A tryptophan on a helix is the landmark of this site on ribonuclease P protein subunit p14. Around it lie a largely hydrophobic helical surface and a stretch of beta sheet that offers both backbone groups and charged side chains. The binder is a 65-residue miniprotein, two helices joined by a loop. All structures and binding outcomes here are computed predictions, and none has been measured.

Target sequence: MPAPSATYERVVYKNPSEHHYMKVCLEFQEHSTGLTAAQFKQLLVLALKDLFGEVGAALPLDVLTYEEKSLSAILRIGSSGLAKLWSSLTLLGSYKGKKCAFRVIQVSPFLLALSGNSRELVLD

Starting binder: GPSEREFQRQLFEFPARMEALYESEGSSLYSEREEELKRERRRAIREHRREEARRRLREARRRSQ

At the outset, the binder's first helix lays L11, F12, F14, P15 and M18 along the target helix bearing W86, while its E19 and E23 form salt bridges with target R103. The binder's loop rests L29 and Y30 against the sheet, and its second helix covers target D50, L51, F52 and L91. Each mutant is made from the parent sequence, meaning the best design so far, and mutations always refer to the binder.

The first mutant is E19D/Y30L, which, from what the model says, likely diminishes binding. In the parent sequence, E19 pairs with target R103 and hydrogen bonds to the backbone of V104, while binder Y30 bonds to the backbone of target E27 and Q29. Aspartate has less reach, and leucine lacks both ring and hydroxyl. Either could matter, but the mutant cannot be placed reliably, so its contacts are unknown.

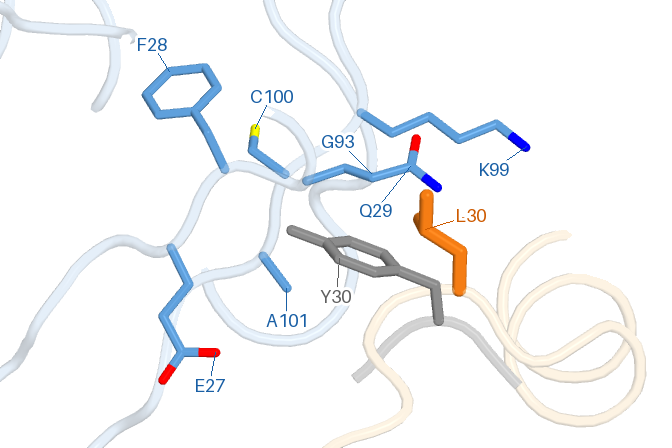
Y30L, with the old side chain in gray, the new one in orange, and target residues including E27, Q29 and K99 in blue. Each close-up shows one of several predicted models, with close polar atoms joined by dashes; the text counts only contacts that most of the models share.

Introducing L11R/R46F lowers the predicted affinity. L11, on the first helix, sits against target A83, and R46, on the second, pairs with target D50. The mutations put a charge on a nonpolar contact and remove one from a salt bridge. Both are plausible costs, although there is no dependable model of this complex to confirm them.

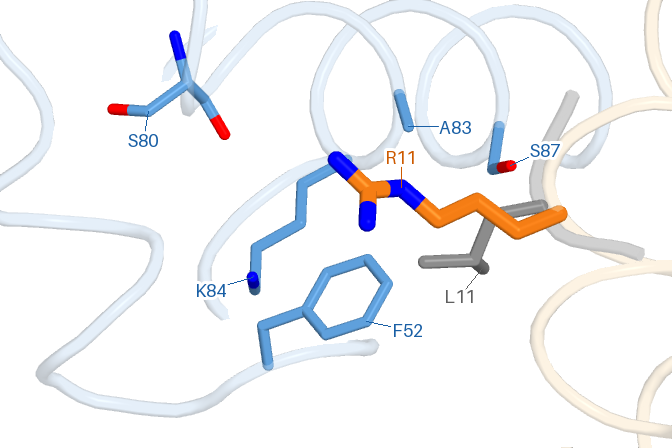
L11R laid onto the parent's pose, near target F52, A83, K84 and S87.

Set L29P against the parent sequence, and the mutant is predicted to bind far more tightly. The loop leucine touches target E27 and A101; proline keeps A101 and finds no new partner. Contacts therefore don't explain the gain. Proline restricts the backbone, so it may hold the loop in a shape that suits the sheet. L29P is carried forward.

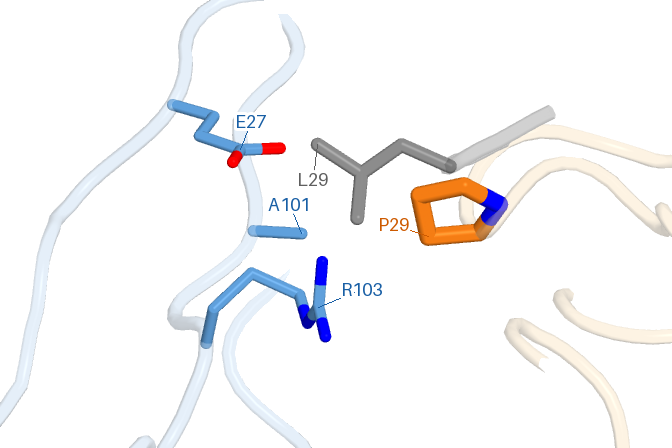
L29P beside target E27, A101 and R103.

What E19K/Y30F does to modelled binding is strengthen it. Position 19 gives up its salt bridge with target R103, and the lysine instead lies along target V104 and I105, hydrogen bonding to the I105 backbone. In the loop, F30 loses the tyrosine's hydrogen bonds but keeps the ring's packing and adds target F28. Elsewhere, binder P15 gains target S87, A16 reaches target W86, and E35 pairs with target K99. The credit can't be divided, and both mutations join the parent sequence.

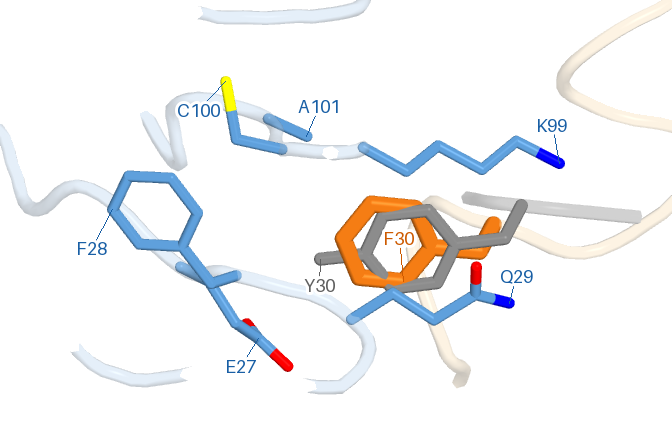
Y30F among target E27, F28, Q29, K99, C100 and A101.

Consider F14M: relative to the parent sequence, predicted affinity is sharply lowered. From the first helix, the phenylalanine covers target T90 and L91. Methionine keeps L91 but trades T90 for S87, and binder L11, P15 and A16 lose contacts with target S87 or W86. A broad, rigid ring probably seats this helix in a way that a flexible chain cannot.

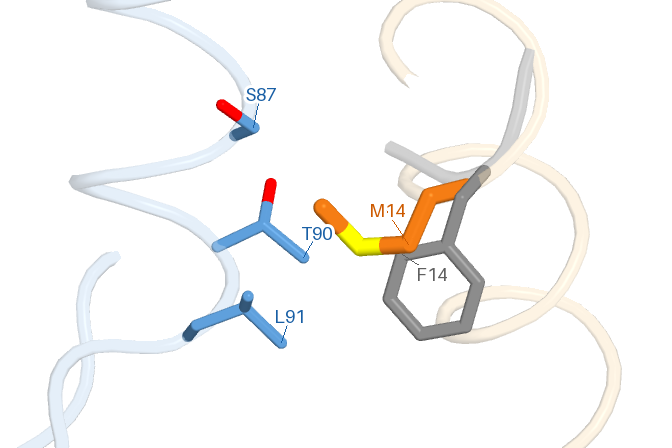
F14M against target S87, T90 and L91.

According to the model, P15N/K19L likely diminishes binding. N15 stays against target W86 and hydrogen bonds to S87, though it loses the proline's contact with T90. Binder L19 turns to target W86, abandoning V104 and I105. Leucine has no amine to offer the strand's backbone, which may be the cost, but the pair doesn't isolate it.

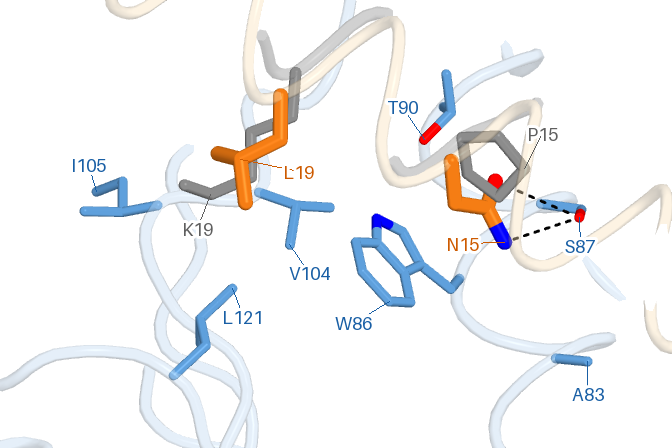
P15N/K19L with target W86, S87, T90, V104 and I105.

Putting P29D/E35K into the binder greatly lowers its computed affinity, and no trustworthy bound arrangement emerges. Aspartate removes the loop's proline and brings a negative charge near target E27. On the second helix, lysine replaces the glutamate that pairs with target K99. A looser loop and repulsion between like charges are both reasonable suspects.

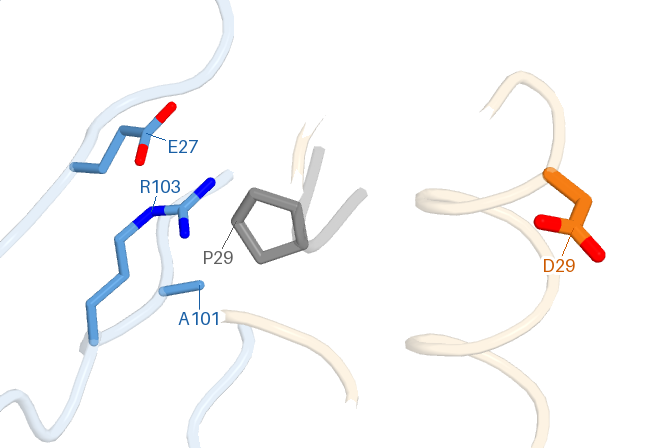
P29D laid onto the parent's pose, with target E27, A101 and R103.

Compared with the parent sequence, L11T/I45L is expected to bind more weakly. Threonine keeps the backbone hydrogen bond to target S87 but loses the leucine's packing against target F52 and A83. On the second helix, L45 touches target L51 as isoleucine does, while binder E35 loses its salt bridge. The shorter, more polar residue at 11 looks the likelier cause, though neither mutation is tested alone.

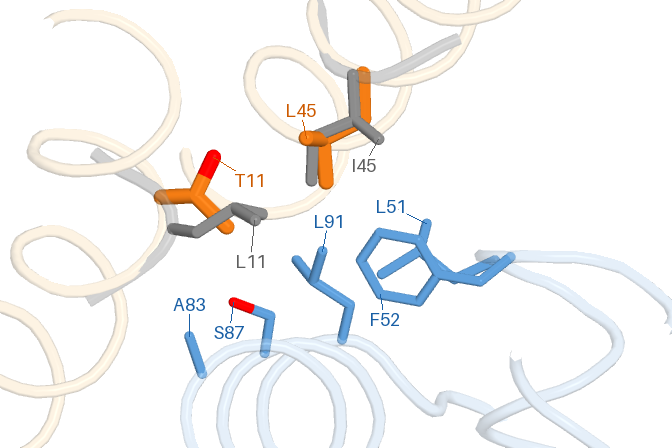
L11T/I45L near target L51, F52, A83 and S87.

The predicted effect of F30M/E35Q is to weaken binding severely. Methionine still reaches target F28, Q29 and C100, and touches E27, but lets go of K99 and A101. The neutral Q35 cannot form a salt bridge and only grazes target G93. Target K99 thus loses both partners, and small gains along the binder's second helix apparently fail to compensate.

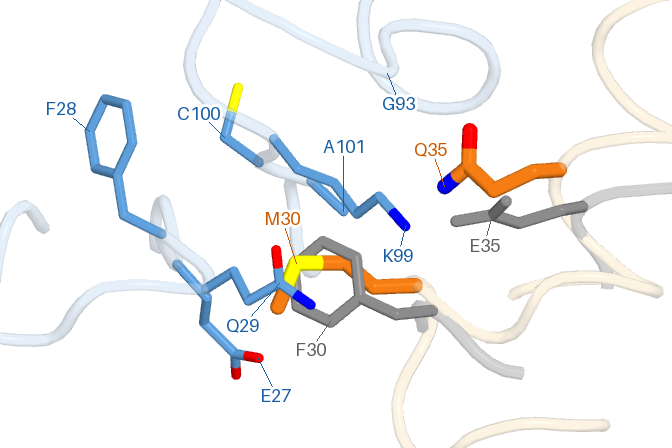
F30M/E35Q with target F28, Q29, G93, K99 and A101.

Take F30T/R42H: modelled affinity falls far below that of the parent sequence. Threonine is too small to span the target's F28 to A101 patch as the ring does, and histidine may not reproduce the hydrogen bond from binder R42 to the backbone of target L91. The mutant's placement is too uncertain to check either idea, but every mutant lacking an aromatic at 30 has fared worse, always with a second mutation present.

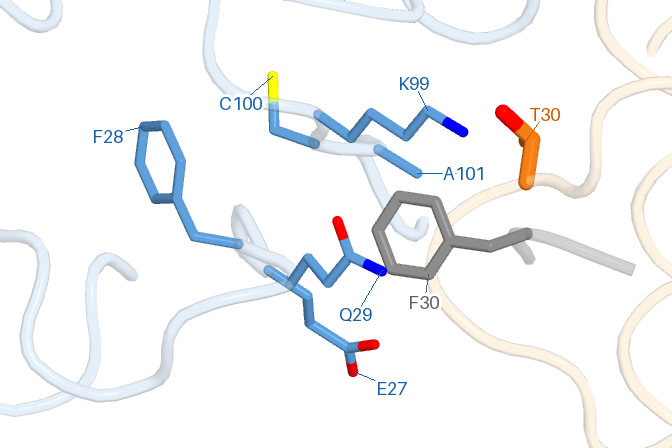
F30T amid target F28, Q29, K99, C100 and A101.

By the model's account, R41Y/R46F likely diminishes binding a great deal. On the second helix, Y41 preserves the arginine's contact with target L91, whereas F46 loses the salt bridge to target D50 and finds no lasting replacement. Contacts with target W86, S87 and K99 also slip. R46F has now appeared in two unfavorable pairs, which suggests that the bridge matters without proving it.

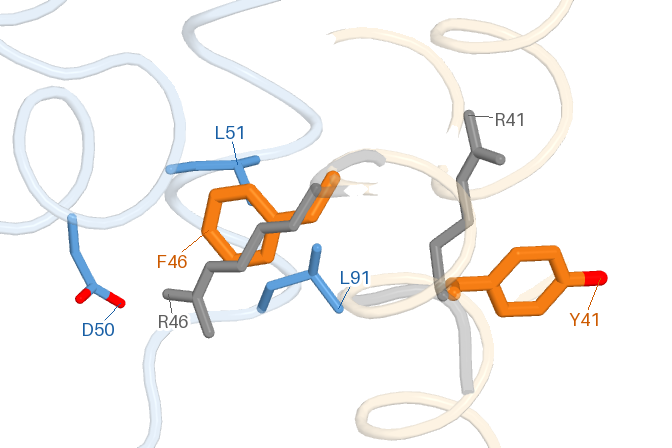
R41Y/R46F beside target D50, L51 and L91.

Introducing R42M keeps the predicted affinity about where it is. Methionine gives up the hydrogen bond to the backbone of target L91 but lies against both L91 and L51, a suitable setting for a nonpolar chain. That bond seems dispensable, which points toward F30T in the earlier pair, although histidine could carry its own penalty. The parent sequence retains R42.

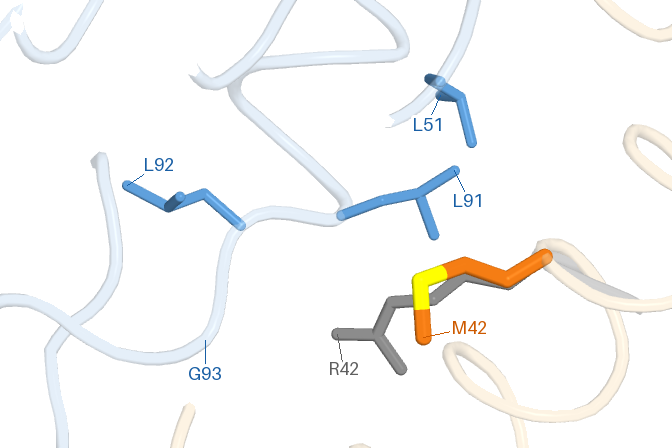
R42M near target L51, L91, L92 and G93.

So, P15A versus the parent sequence: they are predicted to bind about equally. Alanine holds on to target W86 but loses S87 and T90. Meanwhile, nearer the start of the helix, binder E4 pairs with target K84 and F7 meets target F52. These shifts may offset one another, and the mutation is not kept.

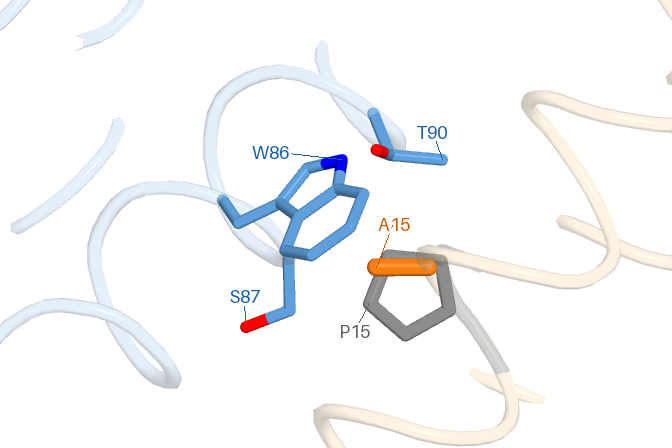
P15A facing target W86, S87 and T90.

What P15S/R42A does to computed binding is leave it essentially as is. Serine touches target W86 and hydrogen bonds to the S87 backbone, while the alanine at 42 only brushes target L51 and L91. Position 15 evidently accepts a small polar residue, and the long side chain at 42 again seems optional. The parent sequence stands.

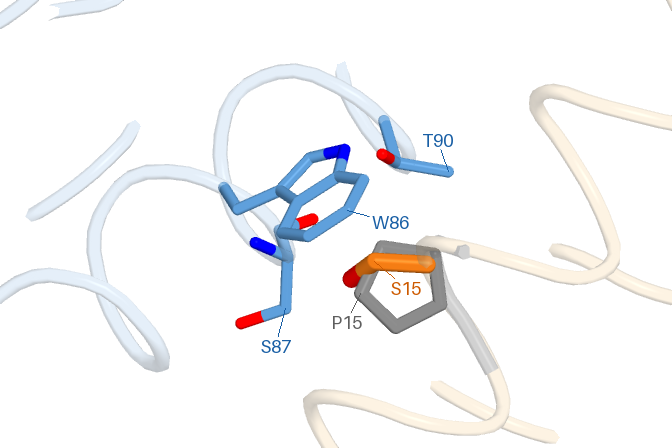
P15S alongside target W86, S87 and T90.

Consider Q8E/P15N: predicted affinity is raised over the parent sequence. On the first helix, Q8 has no stable partner, whereas E8 rests against target A83. N15 contacts target W86 and S87 and hydrogen bonds to S87, although binder L11 and A16 give up some contacts. The same asparagine fared worse alongside K19L, so the partner mutation matters: K19L may hurt, Q8E may help, or both. Q8E and P15N are carried forward together.

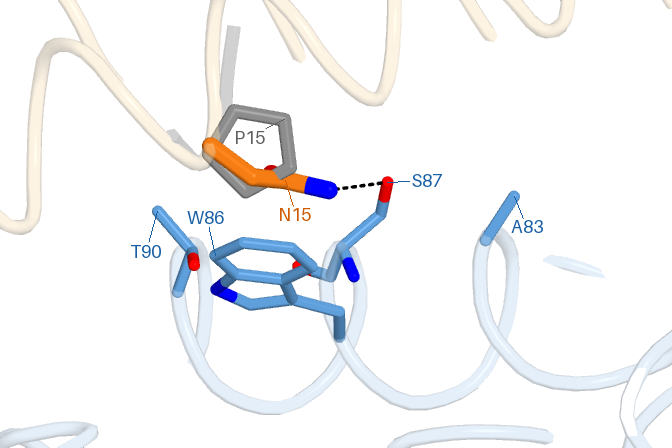
P15N with target A83, W86, S87 and T90.

From what the model says, E13R likely has no appreciable effect on binding. Neither glutamate nor arginine at this first-helix position engages the target consistently, which is presumably why a full charge reversal is tolerated. E13 stays.

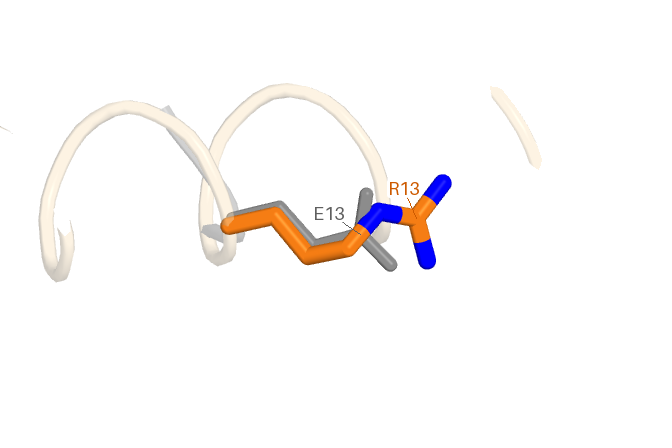
E13R, with no target residue close enough to be drawn.

Introducing E35D leaves the expected affinity about the same. In the current parent sequence, E35 no longer holds a steady contact, and the shorter aspartate forms a salt bridge with target K99. A surface ion pair often gains little over leaving both charges in water, which could explain the lack of benefit. The mutation is not adopted.

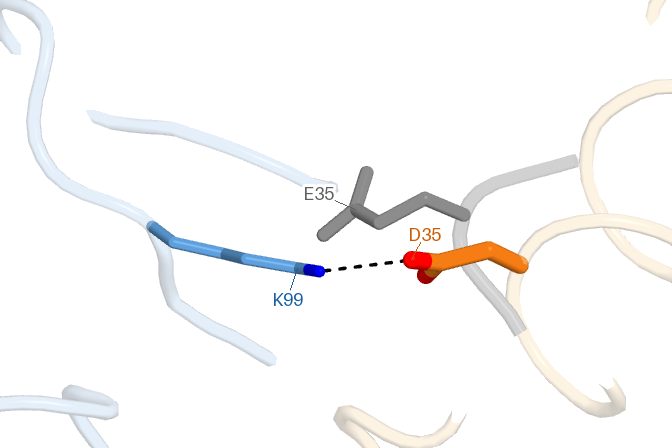
E35D and target K99.

The best design overall is Q8E/P15N/E19K/L29P/Y30F. It is predicted to bind far better than the starting binder, and its interface is modelled with confidence.

Final binder: GPSEREFERQLFEFNARMKALYESEGSSPFSEREEELKRERRRAIREHRREEARRRLREARRRSQ

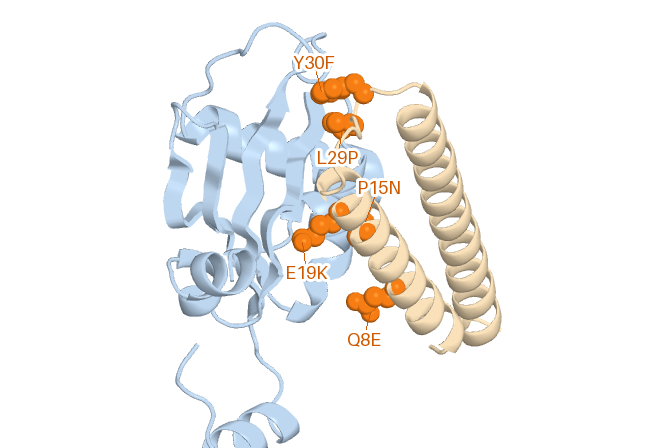
The final complex, with the target in pale blue, the binder in pale orange, and side chains that differ from the start as orange spheres.

The predictions favor a binder that covers the target's W86 helix with hydrophobic side chains and holds the neighboring sheet with a restrained loop. The clearest evidence, from single mutations, supports proline at binder position 29 and phenylalanine at 14, over target T90 and L91. Paired mutations support an aromatic ring at 30, leucine at 11, a lysine at 19 reaching target V104 and I105, and an arginine at 46 for target D50. Glutamate at 8 and asparagine at 15 are favored together, beside target A83 and S87. Binder F12 against target W86, and I45 and R49 over target L51 and F52, complete the main packing, though none is tested alone.

There is more freedom at binder positions 13 and 42, position 15 accepts several small residues, and either acid serves at 35. The changes to avoid, on these predictions, are replacing the rings at 14 and 30 with smaller or more flexible side chains, making 11 polar, removing the charge at 46, and placing like charges opposite target E27 and K99. An added salt bridge does not by itself promise tighter predicted binding, and the largest modelled gain comes with no new contact at all.